Design review of a minibinder against an Erysipelotrichales AAA-ATPase-like domain-containing protein

The binder covers a set of strands and a neighbouring, largely hydrophobic helical surface on its target, an AAA-ATPase-like domain-containing protein from Erysipelotrichales.

Target sequence: MKRLPIGIEDFKELIEKEYYYVDKTMFIKNVLEEKVVLYTRPHRFGKTLNMSTLYYFFSIKQKENAYLFNGLNIMKRRDAVEHLNKYPVIMISLKEMKQTTFEKQLEMYSVFIRDIIRRNQELLESEQINAIDKELLTAYYMGTKNEVSLQTALKFLCECLQQHYHQNVILLIDE

Starting binder, 65 residues: MNVIIVASGYGPLFKEIIEVLKDDGLSSEEKKKRFEEIKKRYSKKKPRILLFIFDFIEEILTSNQ

A model of the two together, with the target as the first chain:
Amino acid sequence: MKRLPIGIEDFKELIEKEYYYVDKTMFIKNVLEEKVVLYTRPHRFGKTLNMSTLYYFFSIKQKENAYLFNGLNIMKRRDAVEHLNKYPVIMISLKEMKQTTFEKQLEMYSVFIRDIIRRNQELLESEQINAIDKELLTAYYMGTKNEVSLQTALKFLCECLQQHYHQNVILLIDE
Amino acid sequence: MNVIIVASGYGPLFKEIIEVLKDDGLSSEEKKKRFEEIKKRYSKKKPRILLFIFDFIEEILTSNQ
């Protein structure tokens, strides 16, 4: 008998440790159909697990984890399967941005931007990105508290990812 | 640039943005004005850093459609 997934928010952990899972993977098709999807479900009910599921399904970086979807309903749809692990994905957690002063918020945001680059270091050596942009990417990776630079950082990173992968970026925003 | 956005948990803000985006009766300039009004209301009660993310989302939404 499978355990109930109380407090389990990571899809890989849920599947690999064989927790009880009701197959709701067809929700992934909504992302492909609408380009902008907002989940306004009641507070804390399955939303973080859903974001984790989207990350594992769409991320180019998670091809070794494609087996997590074996036997699930989403894999029965060829129009969805062709999108499996085909997208650069950025995850943003707003709960990490709860610092009290703006100066501390900027410091935390700088760390967050650097972490995105650290997870996508292939951009730093990409033949698809011009030299000036690679210098800017390196400057972000080394750290900056410049407010204007940080304000435009996400746009710049998405542009770099799109240039490198020739694919739309999926932005996952979780509270 | 096309960016696919999936958001959860911050429903009141994103709900207002999505309602404006989906209102076919609004011109692009009217939608931009509504986004500024939404931004002003939330900036008084939310961590200022969230405006960086909101500004980016607004730009993507206006660039996509």

The binder's N-terminal strand pairs with the target strands around Val37 and Leu171, its first helix rests near target Leu38, and its third helix meets the helices bearing target Tyr109 and Leu154. All structures and binding outcomes here are computational estimates, and none has been measured. Mutations are always in the binder and are made on the running best, initially the starting design; they carry forward only where stated.

Trial 1. Gly9 to Ser, Ile49 to Gly and Phe52 to Pro together appear detrimental to predicted binding. Ser9 adds hydrogen bonds, but Gly49 gives up packing against target Met97, Leu106 and Tyr109, and Pro52 retains only target Tyr109 and Gln151. Glycine and proline may also destabilize the third helix.

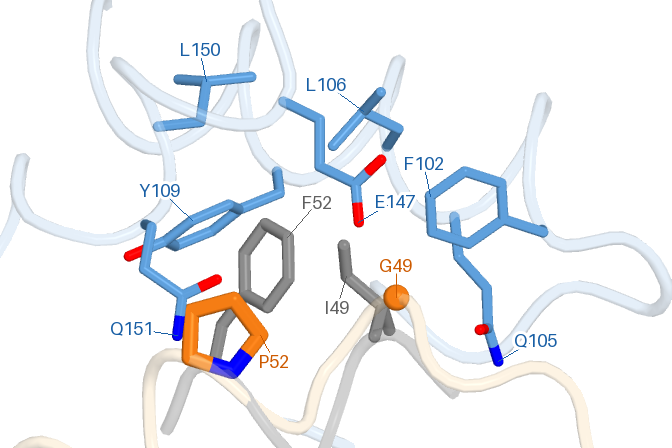
Phe52 to Pro and Ile49 to Gly near target Leu106 and Tyr109, with old side chains gray, new ones orange and target residues blue. The close-ups each come from a single predicted structure, whose polar contacts are dashed; only those that persist from model to model count as bonds in the text.

Trial 2. Predicted affinity class for Val3 to Glu, Ile4 to Val and Ile5 to Leu: compromised. Position 4 loses its backbone hydrogen bonds to target Val169 and Leu171, and position 5 loses those to target Lys35 and Val37. Looser strand pairing probably accounts for the decline.

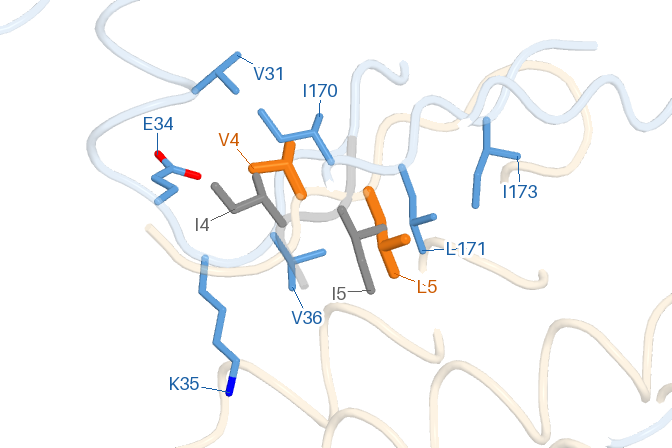
Ile4 to Val and Ile5 to Leu beside target Lys35, Ile170 and Leu171.

Trial 3. The variant with Gly9 to Ala, Phe14 to Leu and Ile18 to His is predicted to bind about as well as the running best. Ala9 gains a backbone hydrogen bond to target Tyr39, Leu14 trades target Ile173 for Leu38, and His18 keeps target Val36 and Leu38, suggesting some tolerance in the first helix.

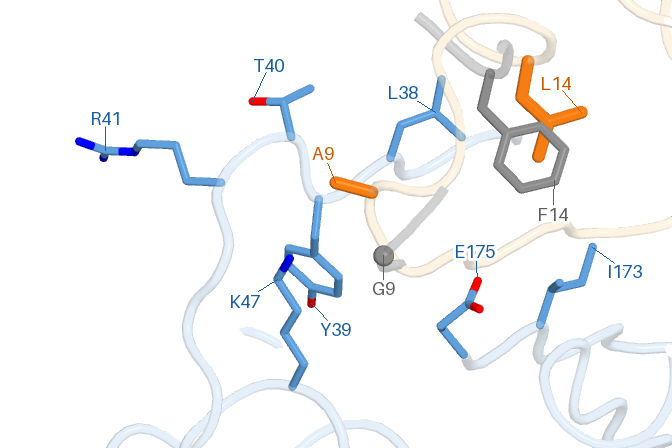
Gly9 to Ala and Phe14 to Leu with target Leu38, Tyr39 and Ile173.

Trial 4. Val6 to Ile, Lys15 to Gln and Phe52 to Lys appear severely detrimental to modelled binding. No reliable arrangement of the complex emerges, so the new contacts are unknown. Isoleucine may crowd the space Val6 fills among target Val31, Tyr39 and Leu54, while Lys52 would bring charge to a mostly nonpolar site.

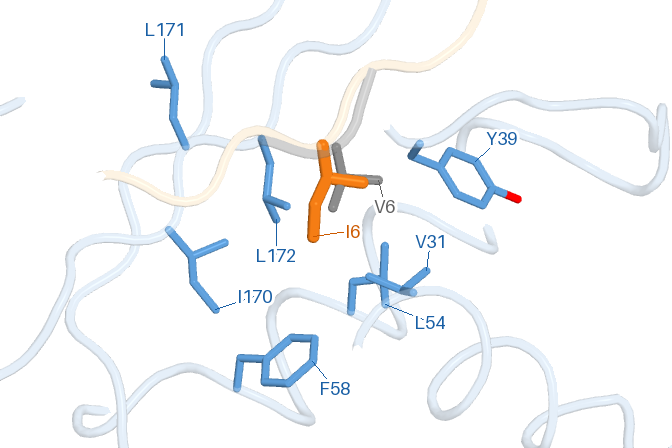
Val6 to Ile among target Val31, Tyr39, Leu54 and Leu172.

Trial 5. Computed affinity class for Gly9 to Asp, Pro47 to Ser and Arg48 to Trp: compromised. Trp48 reaches target Leu106 and Tyr109 but lacks arginine's salt bridge to target Glu147. Binder Phe52 meanwhile loses target Leu106 and Leu150, so the bulky indole may be competing with it for room.

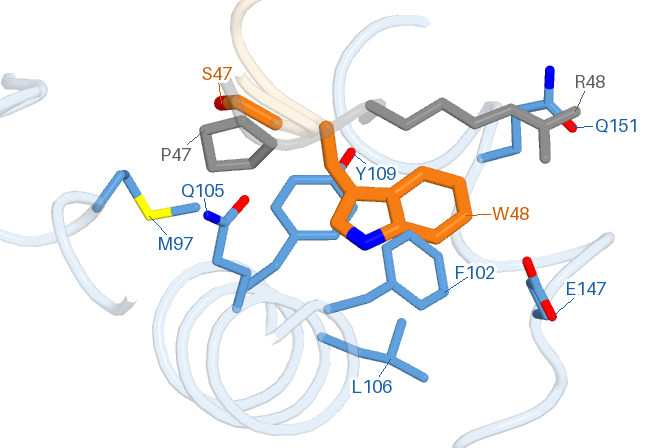
Arg48 to Trp and Pro47 to Ser near target Phe102 and Glu147, with the old binder laid onto the new pose.

Trial 6. The variant with Ser8 to Gln, Lys15 to Asn and Ile57 to Pro is expected to bind less avidly than the running best. Gln8 adds a hydrogen bond to the backbone of target Lys47, but Pro57 lets go of target Ile173. The third helix also loses packing against target Met97 and Cys158, consistent with distortion by proline.

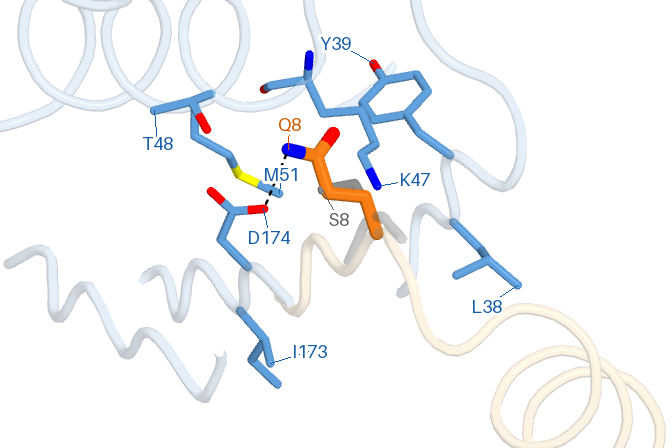
Ser8 to Gln beside target Lys47, Met51 and Asp174.

Trial 7. Phe14 to Ile, Arg48 to Ile and Ile49 to Val appear to weaken predicted binding. Ile14 shifts from target Ile173 to Leu38, Ile48 cannot form the salt bridge, and the shorter Val49 no longer reaches target Gln105 or Leu106. Any of these could contribute.

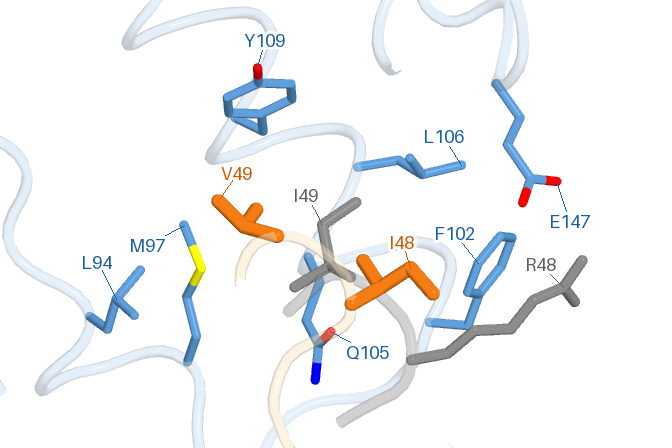
Ile49 to Val and Arg48 to Ile with target Gln105, Leu106 and Glu147.

Trial 8. Predicted affinity class for Ser8 to Ala and Tyr10 to Lys: essentially unaltered. Ala8 loses serine's hydrogen bond to target Asp174 but keeps the backbone pairing and picks up target Met51, while Lys10 meets target Pro42. The serine hydroxyl seems dispensable, or its loss is offset.

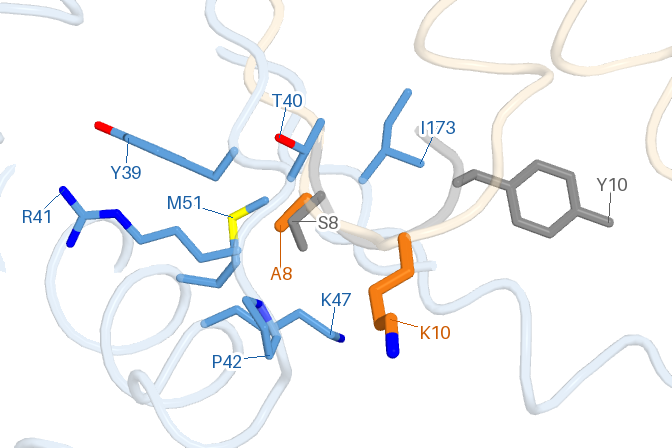
Ser8 to Ala and Tyr10 to Lys near target Pro42, Lys47 and Met51.

Trial 9. The variant with Ile4 to Trp, Ala7 to His and Phe52 to Ala is predicted to bind far less avidly than the running best. The binder cannot be placed with confidence. Plausibly, larger side chains disrupt the strand's pairing with the target, while Ala52 vacates the site between target Phe102, Tyr109 and Leu150.

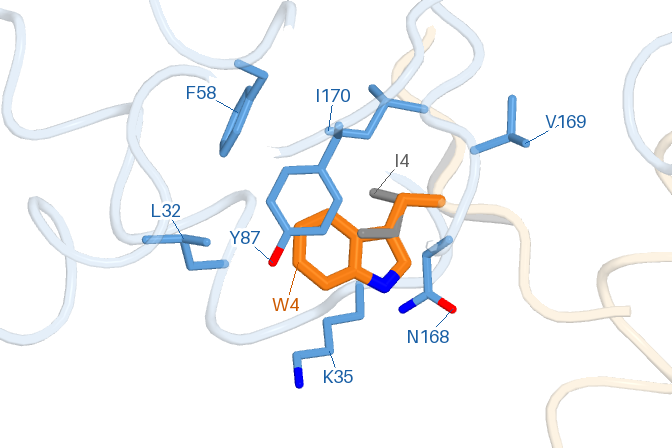
Ile4 to Trp beside target Lys35, Tyr87 and Ile170.

Trial 10. Ile4 to Asn with Arg48 to Leu appears detrimental to computed binding. Asn4 stays paired and hydrogen-bonds to the backbone of target Val31 and Glu34, but stops packing against target Ile170. Leu48 forfeits the salt bridge. The new polar bonds may not repay the cost of taking an amide out of water.

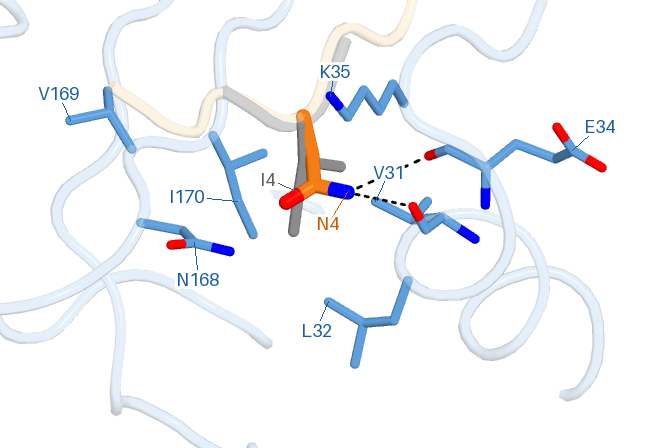
Ile4 to Asn with target Val31, Glu34 and Ile170.

Trial 11. Modelled affinity class for Asn2 to Lys, Arg48 to Lys and Phe52 to Ile: severely compromised. Lys2 gains target Asn168, but Lys48, although still positive, loses the bonds to target Gln105 and Glu147. Ile52 holds only target Tyr109 and Leu150, suggesting that a branched aliphatic group substitutes poorly for the ring.

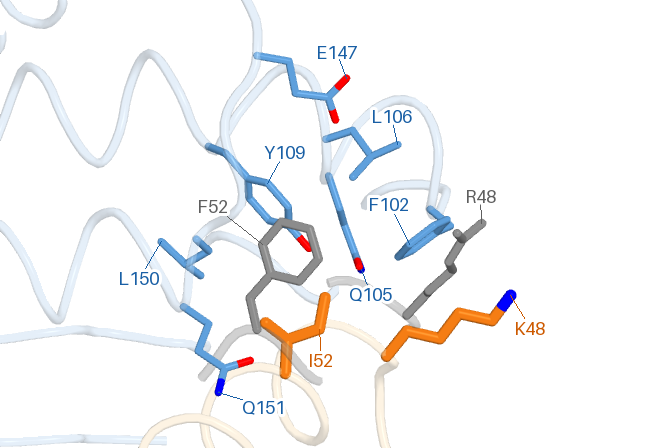
Phe52 to Ile and Arg48 to Lys among target Tyr109, Glu147 and Leu150.

Trial 12. The variant with Phe14 to Met and Phe52 to Val is expected to bind less avidly than the running best. Met14 exchanges target Ile173 for Leu38, and Val52 keeps only target Gln151. Since trial 3 tolerates a similar shift at position 14, the missing ring at 52 is the likelier cause.

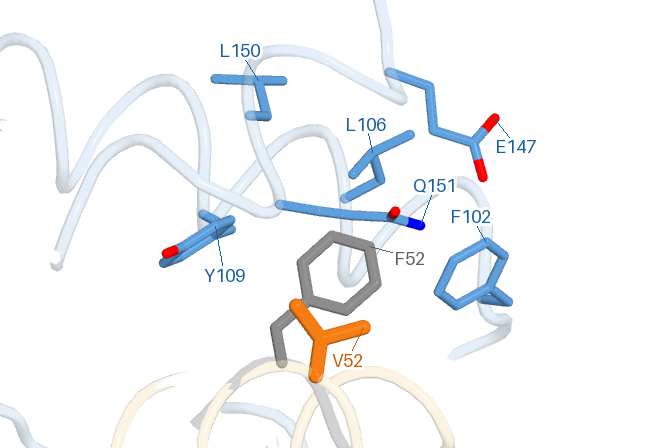
Phe52 to Val near target Phe102, Tyr109 and Gln151.

Trial 13. Lys15 to Leu, Phe56 to Leu and Leu61 to Ile appear harmful to predicted binding. Leu15 settles against target Leu38 and Ile61 stays on target Val36. Leu56 retains target Leu154 and Lys155 but falls short of target Cys158 and Leu171, probably leaving this hydrophobic patch underfilled.

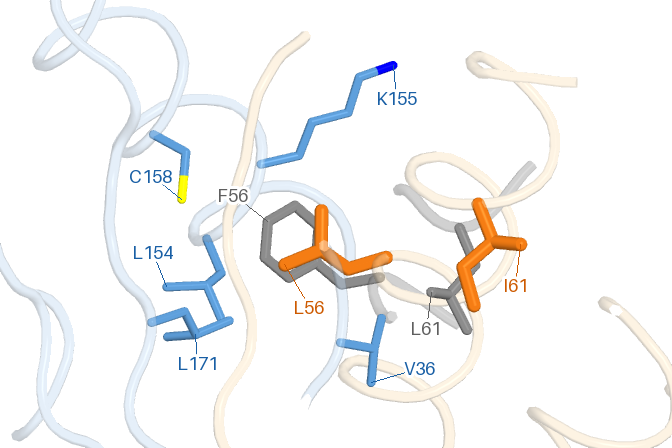
Phe56 to Leu and Leu61 to Ile with target Val36, Cys158 and Leu171.

Trial 14. Predicted affinity class for Ser8 to Gln, Leu50 to Trp and Leu61 to Phe: improved. Gln8 keeps serine's contacts and extends to target Met51 and the backbone of target Lys47. Trp50 trades packing against target Met97 for Lys98 and hydrogen-bonds to the backbone of target Leu94, which a leucine side chain cannot do. Phe61 remains on target Val36. The added bonds may help, but no mutation is isolated, and Gln8 also occurs in the poorer design of trial 6. All three carry forward into the new running best.

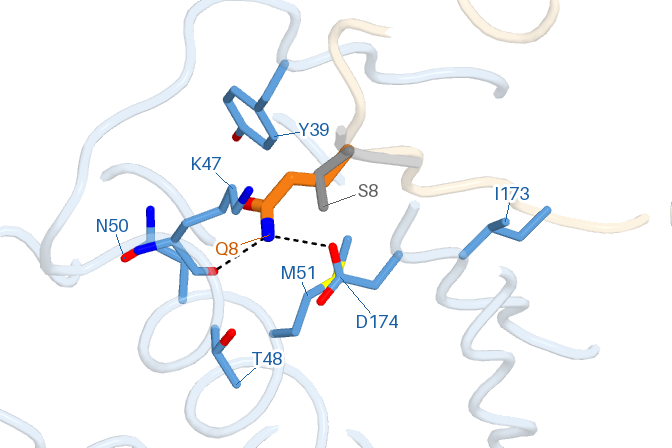
Ser8 to Gln among target Tyr39, Lys47, Met51 and Asp174.

Trial 15. The variant with Ile4 to Lys and Arg48 to Val is predicted to bind far less avidly than the running best. Lys4 preserves the strand pairing and adds hydrogen bonds to the target backbone, and Val48 still touches target Phe102 and Gln105. A few contacts come and go elsewhere, without explaining so large a drop. Partial burial of charge beside target Val31 and Ile170 is one possibility.

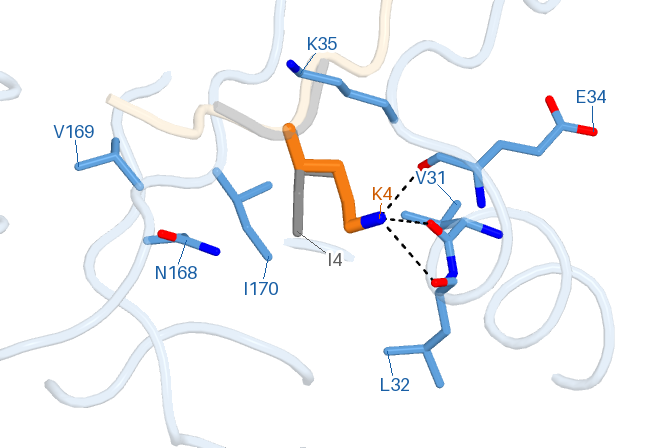
Ile4 to Lys beside target Val31, Glu34 and Ile170.

Trial 16. Tyr10 to Ser with Phe52 to Tyr appears beneficial to predicted binding. Ser10 sheds packing against target Thr40, Pro42 and Lys47 but keeps its backbone hydrogen bond to target Glu175. Tyr52 preserves the ring's contacts with target Phe102, Leu106, Tyr109, Leu150 and Gln151. Binder Ile5 gains target Val36 and binder Ile49 gains target Phe102, though the contacts leave the source of the benefit unclear. Both mutations carry forward.

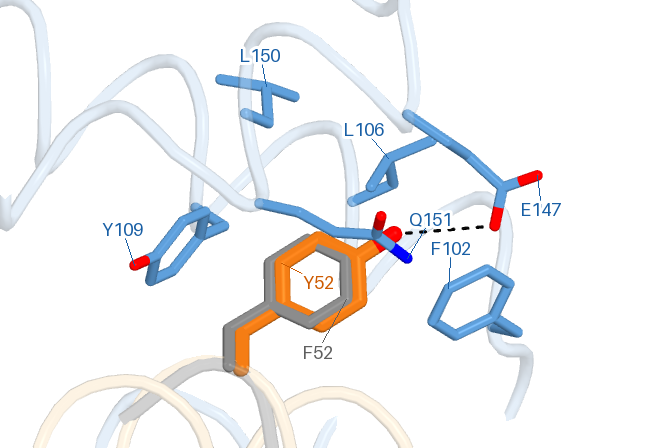
Phe52 to Tyr among target Phe102, Leu106, Tyr109 and Leu150.

The best design overall combines Ser8 to Gln, Tyr10 to Ser, Leu50 to Trp, Phe52 to Tyr and Leu61 to Phe. It is predicted to bind far better than the starting design, through a confidently modelled interface.

Final binder: MNVIIVAQGSGPLFKEIIEVLKDDGLSSEEKKKRFEEIKKRYSKKKPRIWLYIFDFIEEIFTSNQ

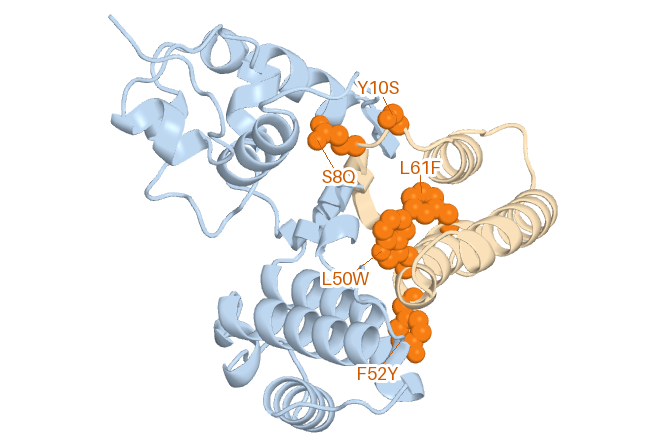
The whole final complex, with the target pale blue, the binder pale orange and side chains that differ from the start as orange spheres.

The predictions favor a binder strand paired on both edges, with Ile4 against target Ile170 and Val6 among target Val31, Tyr39, Leu54 and Leu172. In the binder's third helix, they favor Phe or Tyr at 52, flanked by the substantial hydrophobic side chains of Ile49, Phe56 and Ile57. Binder Arg48 is worth keeping, since every variant replacing it fares worse, although its salt bridge is absent from the final model. Binder Gln8 and Trp50 offer both packing and hydrogen bonds to the target backbone, while position 10 can be small.

Because every trial combines mutations, these preferences remain inferences. With that caveat, the predictions argue against charged, polar or oversized residues at binder position 4, changes that loosen the strand pairing, glycine or proline in the third helix, smaller side chains at 49 or 56, and loss of the aromatic ring at 52.